# Side-chain changes in a minibinder against a ParE-like toxin domain

The target is a ParE-like toxin domain-containing protein, and the sequence shown may be just one domain of it.

Target sequence: MEMRDFSVRQQVSPAVRRRAQQLFSAARTGKKVYRRLKLNGYLKIDVGPFWRILSKDNGHRWWLMDHETYNREIRR

The binder is an 83-residue helical minibinder with an acidic, tyrosine-rich tail.

Starting sequence: SNLAKLAKAAGMSEAGLLKLVKLGVNELIRTKSSNKARKFLMKIIRKYKIPKKVFEYAFDDYMEENYGYEYPYYDDDDYDDDQ

This is the structural model for those sequences.
């Protein structure tokens, strides 16, 4: 699994974007920053209480989104 | 400042908005759970009728300003994150 970067689904605060970038930098050093959902096997990363980064393809592509969008996307 | 703009958008004082943000940060630190903190914060947002995005920006800015790289991020939540 190669965690190069993420795409943005919507407007995000600069603070949240910077935190997401920090998490991807940590992942490149071997830190596990994601969890696998039991529902569907998707991967998710928590970015504070309100934001998530989701991968539906086992870590090939990652999408930053708010929690409401995430709740919708994990059921698709 | 961003806090002044956000407080005006929320219809409250800067100190009032900041106090509510700090309650949420304390809940995140106490529970070490993004989900529990979010549920708590949503109760505050609903109670005080704060525009959700305004509060989120205030929260995220506070976290970065006061914790930066060292802020207490906790990613060991429940695997079922749809509640």
């Amino acid at each position: 699994m190669e965690m190069r970067d993420f795409s943005v689904r919507q407007q995000v605060s600069p603070a949240v974007r910077r935190r997401a970038q920090q998490l991807f930098s940590a992942a490149r050093t071997g830190k596990k920053v994601y969890r696998r959902l039991k529902l569907n096997g998707y991967l998710k990363i928590d970015v504070g209480p309100f934001w998530r980064i989701l991968s539906k393809d086992n870590g090939h592509r990652w999408w930053l989104m708010d929690h409401e969008t995430y709740n919708r996307e994990i059921r698709r | 400042s961003n806090l002044a703009k956000l407080a005006k958008a929320a219809g409250m004082s800067e100190a009032g908005l900041l106090k509510l943000v700090k309650l949420g940060v304390n809940e995140l630190i106490r529970t070490k759970s993004s989900n529990k903190a979010r549920k708590f914060l949503m109760k505050i947002i609903r109670k005080y009728k704060i525009p959700k995005k305004v509060f989120e920006y205030a929260f995220d800015d506070y976290m970065e300003e006061n914790y930066g790289y060292e802020y207490p991020y906790y990613d060991d939540d429940d695997y079922d994150d749809d509640q």

The site on the target includes a loop carrying G48, P49 and F50, flanked by strand residues D46, W51 and R52. Helices contribute R18, R19, H67 and E68, and strand residues R35 and K44 add further positive charge. All structures and outcomes here are computed predictions, and none comes from an experiment.

## 1. D81A

In the binder's tail, D81 forms salt bridges with target K44 and R52, rests against Y70 and lies near the like-charged D46. Is predicted binding up, down or flat after D81A?

Flat, so the starting design stays. Alanine only grazes target N71 and I74. Losing the salt bridges may be offset by relief from the repulsion with D46.

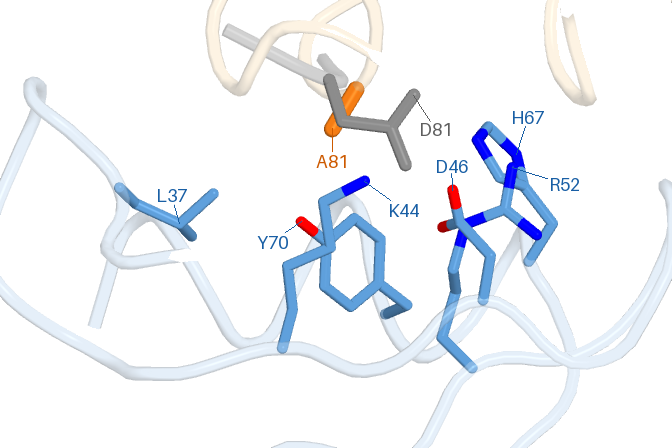
D81A, with the old side chain in gray, the new one in orange and target residues, including K44, D46, R52 and Y70, in blue. Here and below, any dashes link polar atoms that lie close in one sampled model; the discussion ignores those that don't recur across predictions.

## 2. M42L

M42, in the binder's third helix, just brushes target F50. Is modelled binding preserved, improved or reduced following M42L?

Preserved, and the mutation is not carried forward. Leucine makes no lasting contact with the target, so this exchange of hydrophobic side chains probably lies too far toward the edge to matter.

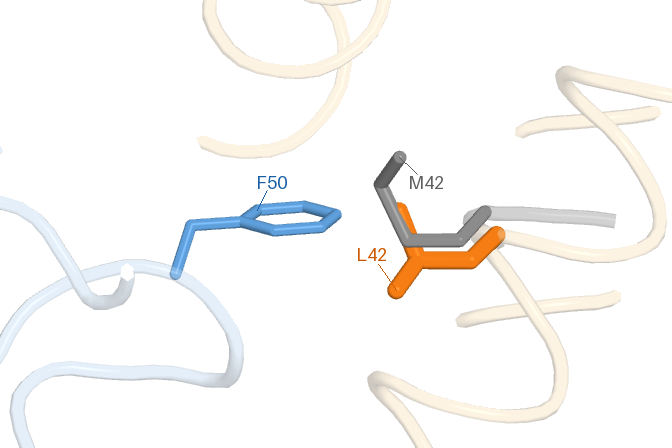
M42L beside target F50.

## 3. E64L

On the binder's fourth helix, E64 lies against target A15 and R18, forming a salt bridge with the arginine. If we swap in E64L, is the binder expected to hold on any differently?

Not really, and E64 stays. Leucine touches both residues without the salt bridge, and binder Y79 gains contact with target L37. The charge pair appears dispensable when a nonpolar side chain takes its place.

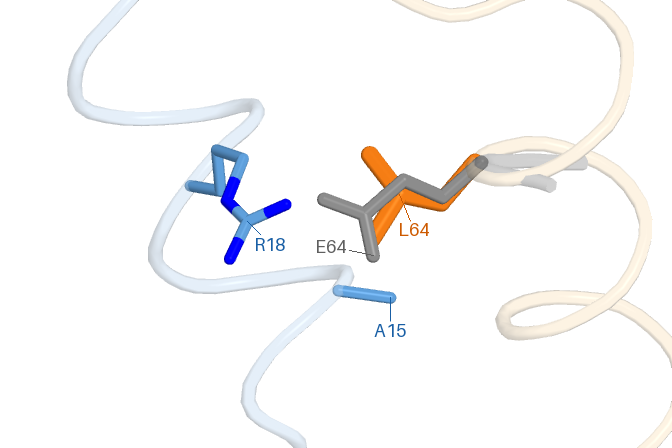
E64L with target A15 and R18.

## 4. L41A/E56Q

Binder L41, in the third helix, leans on target P49 and F50. Binder E56, in the fourth, touches F50 and sits near the target's acidic E68. Which is predicted to bind more strongly, L41A/E56Q or the starting design?

The variant appears stronger and becomes the best design so far. A41 and Q56 both touch F50, while the contact from position 41 to P49 and the charge conflict with E68 disappear. Binder Y69 gains contacts with target R19 and G48, and binder Y73 leaves target L23. Less bulk or less repulsion could explain the gain, but this variant cannot separate them.

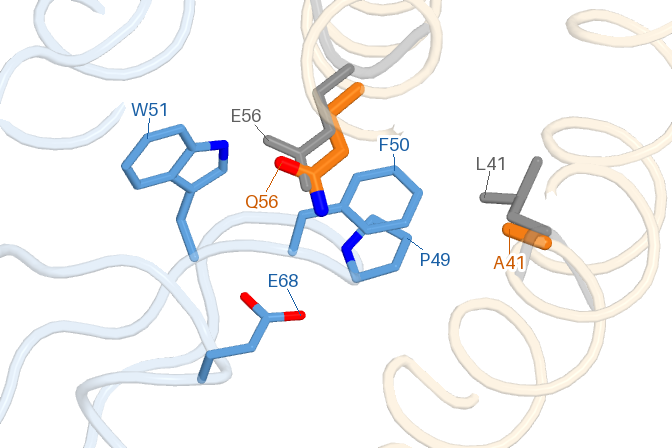
L41A/E56Q with target P49, F50, W51 and E68.

## 5. A41W

The binder's small A41 now sits against target F50. What does A41W do to computed affinity?

Affinity decreases, so alanine stays. Tryptophan reaches both P49 and F50, but the binder shifts, and its L28, A37 and R38 all lose P49. The large ring probably wedges its neighbours away from the target loop.

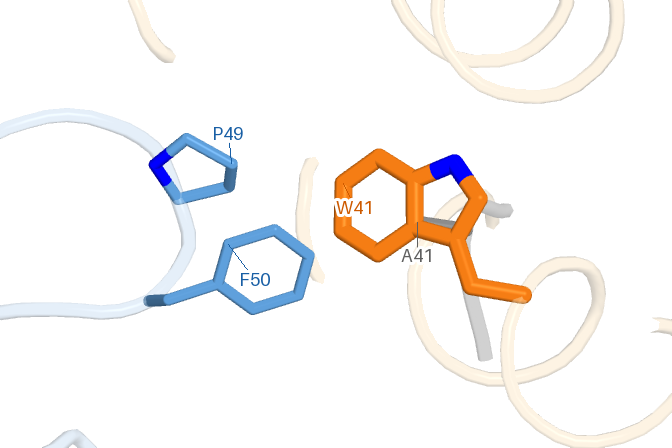
A41W with target P49 and F50.

## 6. A41R

A41R puts a long, charged side chain in place of the same methyl group beside target F50. Does predicted binding go up, go down or stay flat?

Down, by a wide margin, and A41 is again retained. Arginine still touches F50, but in a shifted pose where binder A37 and R38 lose P49. New contacts, including a salt bridge from binder D75 to target K44, do not compensate. Together with tryptophan, this suggests that space is tight, and a charge against a nonpolar patch may add to the cost.

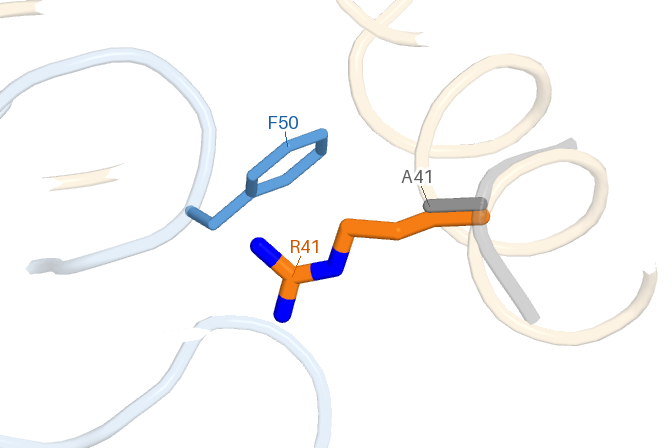
A41R near target F50, with the old binder laid onto the new pose.

## 7. R38K

R38, in the binder's third helix, lies along target P49, F50 and H67, hydrogen-bonds to H67 and sits near the like-charged R52. Does R38K preserve, improve or reduce modelled binding?

It reduces it, and arginine stays. Lysine keeps touching F50 and H67 but loses the hydrogen bond and P49, which binder L28 also lets go. Positive charge alone seems insufficient, perhaps because lysine lacks arginine's broad, flat, hydrogen-bonding end.

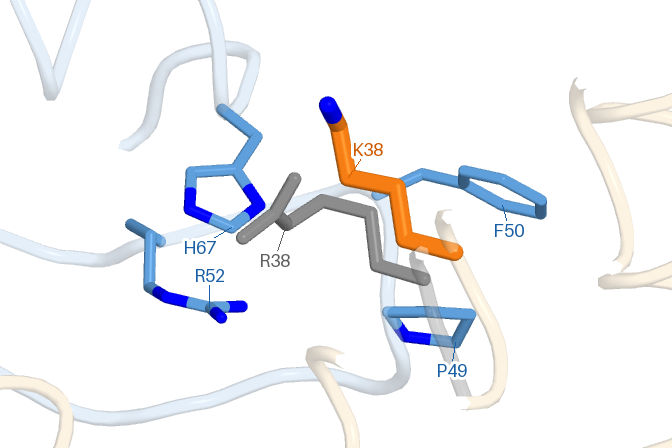
R38K with target P49, F50, R52 and H67.

## 8. Y57D

Y57, on the binder's fourth helix, rests against target S13. With Y57D swapped in, should we expect the binder to hold on any differently?

Yes, it is predicted to hold on better, making this the best design so far. Aspartate hardly reaches S13, and the binder repositions. Its Y71 gains a backbone hydrogen bond to target R19, while its Y73 and D75 meet target V33 and R35. Binder F55 loses F50, and binder Y69 loses R19. The benefit may come from this resettling, since the aspartate's own contacts do not explain it.

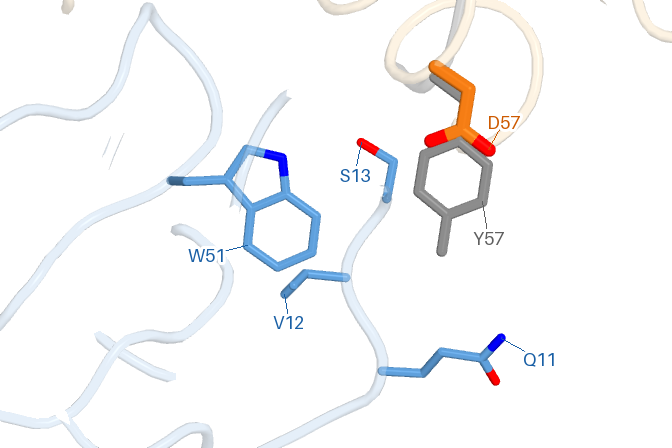
Y57D with target Q11, V12, S13 and W51.

## 9. Q56E

Binder Q56 touches target F50, and Q56E restores the original glutamate. Which ranks higher in predicted binding, this variant or the best design so far?

Neither, as they look equivalent, and Q56 stays. Glutamate keeps the F50 contact. Binder N35 gains a hydrogen bond to target R52, while binder D60 loses one to target W51. This points to L41A as the likelier source of the double mutation's gain, although Y57D has since changed the background.

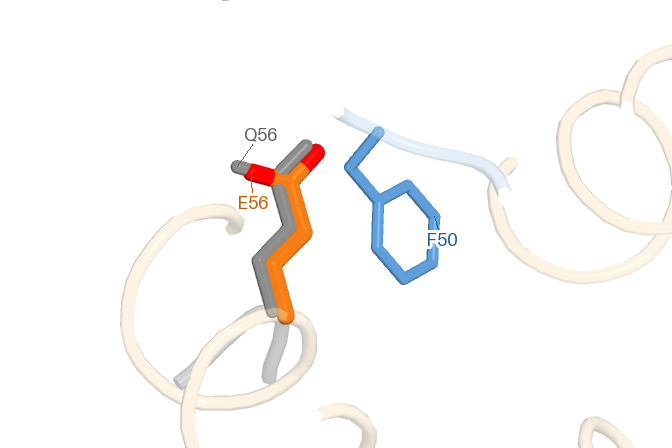
Q56E beside target F50.

## 10. F59I

From the binder's fourth helix, F59 presses against target P49 and F50. How does F59I affect modelled affinity?

Affinity falls, so phenylalanine is kept. Isoleucine touches the same pair, but the pose changes. Binder M63 meets target G48, and the backbone hydrogen bond to target R19 passes from binder Y71 to Y67. A flat aromatic ring probably fits the proline and phenylalanine better than a branched side chain does.

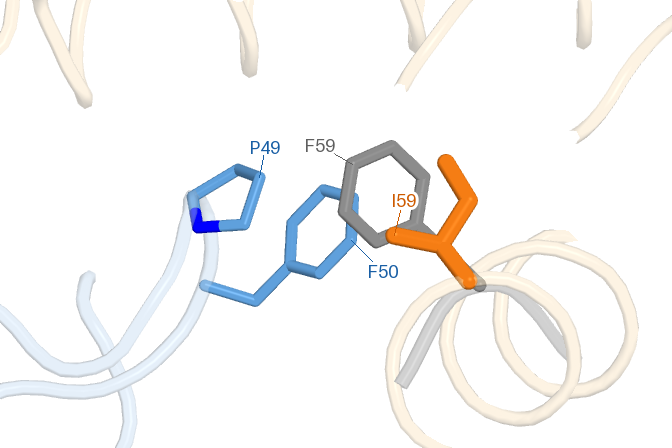
F59I with target P49 and F50.

## 11. D78Y

In the best design so far, the binder's tail residue D78 forms salt bridges with target K44 and R52, close to the acidic D46. Up, down or flat: where does predicted binding go after D78Y?

It stays flat, and the mutation is set aside. Tyrosine finds no stable partner, while binder D80 gains contact with target L37. As with D81A, a tail aspartate's salt bridges look expendable, possibly because so acidic a loop has other ways to lie.

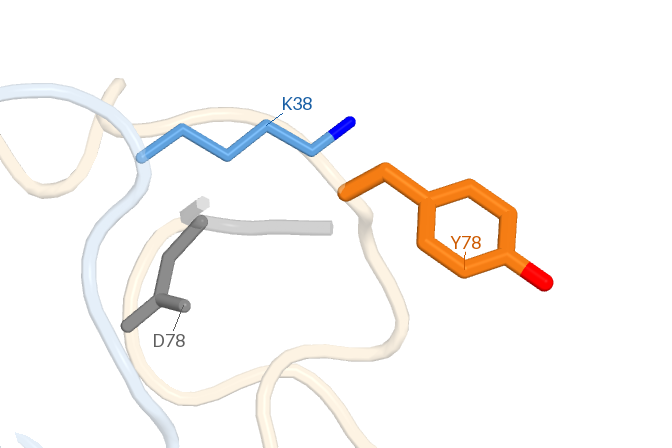
D78Y near target K38, with the old binder laid onto the new pose.

## 12. E64K

Binder E64 still touches target A15 and pairs with R18. Is computed binding preserved, improved or reduced following E64K?

Greatly reduced, so glutamate stays. Lysine keeps the A15 contact but puts a positive charge beside R18. Binder N35 and F55 gain contacts with target R52 and F50, to little avail. Since leucine was tolerated here earlier, repulsion is a likelier cause than the missing salt bridge.

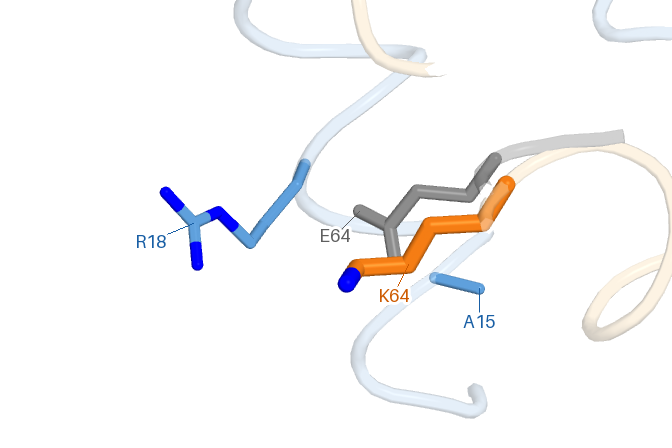
E64K with target A15 and R18.

## 13. S34N

S34, in the binder's third helix, touches target D46 and hydrogen-bonds to the backbone of G48. If we introduce S34N, does the modelled grip change?

Yes, it tightens, and this becomes the best design so far. Asparagine hydrogen-bonds to D46 and lies against G48 and P49. Target R52 also gains a hydrogen bond from binder N35 and a salt bridge from binder D81. The longer amide plausibly reaches the carboxylate while covering more of the loop.

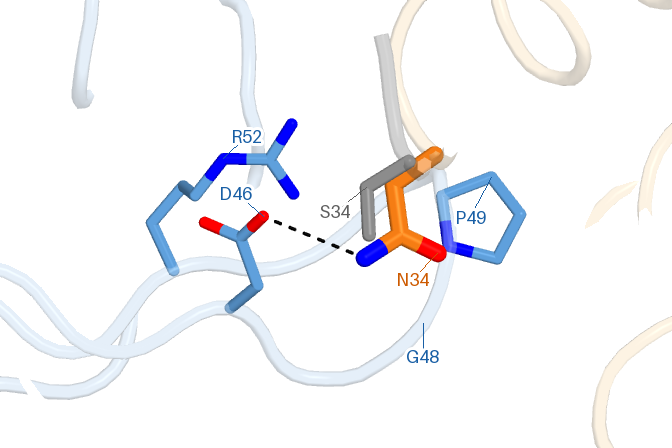
S34N with target D46, G48, P49 and R52.

## 14. L23I

The binder's own L23, in its second helix, has no persistent contact with the target. Which should bind more strongly, L23I or the best design so far?

They look equivalent in the prediction, and leucine stays. Isoleucine makes no persistent contact either, as one might expect of a conservative change away from the interface.

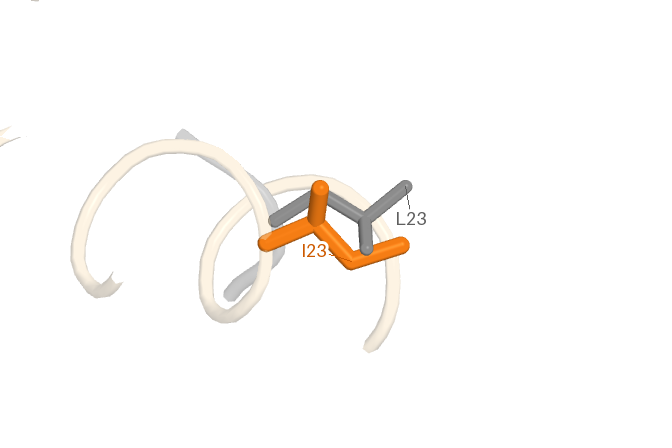
L23I, with no target residue close enough to be drawn.

## 15. P72Q

P72, in the binder's tail, only skims target R19. What is the effect of P72Q on predicted affinity?

None is discernible, so proline remains. Glutamine touches target L23 and hydrogen-bonds to the backbone of D46, and binder Y69 bonds to the target backbone at Q22 and L23. However, binder Y71 and Y73 lose their hydrogen bonds to target R19 and V33. The loop seems to trade one set of contacts for another of similar worth.

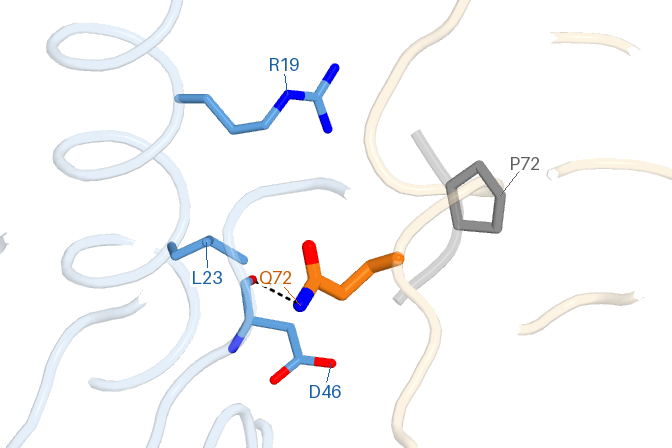
P72Q with target R19, L23 and D46, with the old binder laid onto the new pose.

## 16. Q56Y

Back on the fourth helix, binder Q56 lies against target F50. Is modelled binding up, down or flat with Q56Y?

Flat, and glutamine is retained. Tyrosine keeps F50 and adds a hydrogen bond to target E68, while binder D81 loses its salt bridge to target R52. Position 56 appears tolerant, since glutamate, glutamine and tyrosine all reach F50 and fare alike.

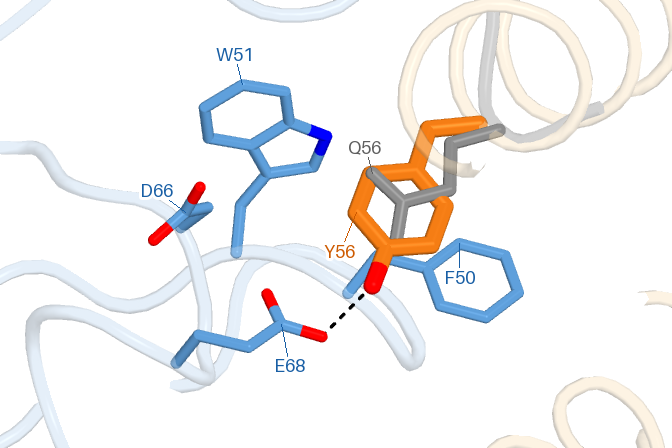
Q56Y with target F50, W51, D66 and E68.

## 17. D60F

D60, also on the binder's fourth helix, touches target V16 and hydrogen-bonds to W51. Is binding expected to be preserved, improved or reduced by D60F?

Reduced, so aspartate stays. Phenylalanine spreads across target A15, V16, R19, V47, F50 and W51, and binder D78 gains a salt bridge with target R35, but the bond to W51 is gone. The wider contact may not repay the loss of that polar interaction, or the ring may crowd the site.

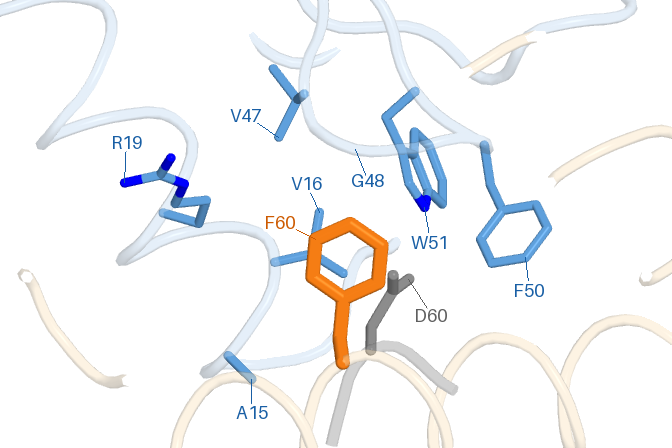
D60F with target A15, V16, R19, V47, F50 and W51.

## 18. R38Y

Binder R38 still spans target P49, F50 and H67, with its hydrogen bond to H67. If we swap in R38Y, does the predicted hold differ?

Not really, and arginine stays. Tyrosine covers the same residues, hydrogen-bonds to target E68 instead and removes the like charge near R52. Set beside lysine, this suggests that the position needs a flat group that reaches P49 and offers a hydrogen bond, with charge optional.

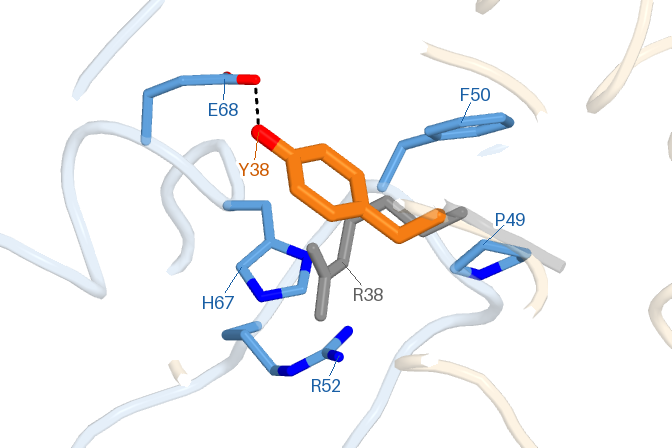
R38Y with target P49, F50, R52, H67 and E68.

## What this target wants from a binder

The best design overall carries S34N/L41A/E56Q/Y57D. It is predicted to bind far better than the start, and its interface is modelled with confidence.

Final sequence: SNLAKLAKAAGMSEAGLLKLVKLGVNELIRTKSNNKARKFAMKIIRKYKIPKKVFQDAFDDYMEENYGYEYPYYDDDDYDDDQ

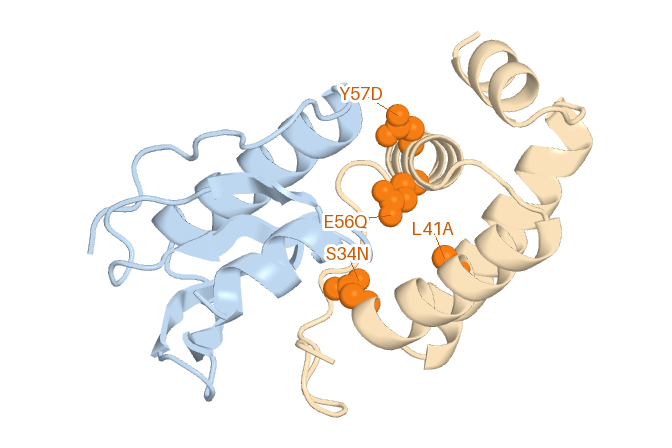
The final complex, with the target in pale blue, the binder in pale orange and the side chains that differ from the start as orange spheres.

The predictions favor a close fit around target P49 and F50, supplied by binder L28, A37, R38, A41, Q56 and F59. They prefer a small side chain at binder position 41, an aromatic ring at 59, and arginine or tyrosine at 38, while 56 is permissive. Around that patch, they favor asparagine at 34 to bond with target D46, aspartate at 60 to bond with target W51, and aspartate over tyrosine at 57. The binder's acidic tail meets target R35, K44 and R52, though neither D78 nor D81 looks essential when replaced alone.

The predictions argue against bulk at binder position 41, lysine at 38, isoleucine at 59 and phenylalanine at 60. The heaviest predicted penalties fall on arginine at 41, beside target F50, and lysine at 64, facing target R18.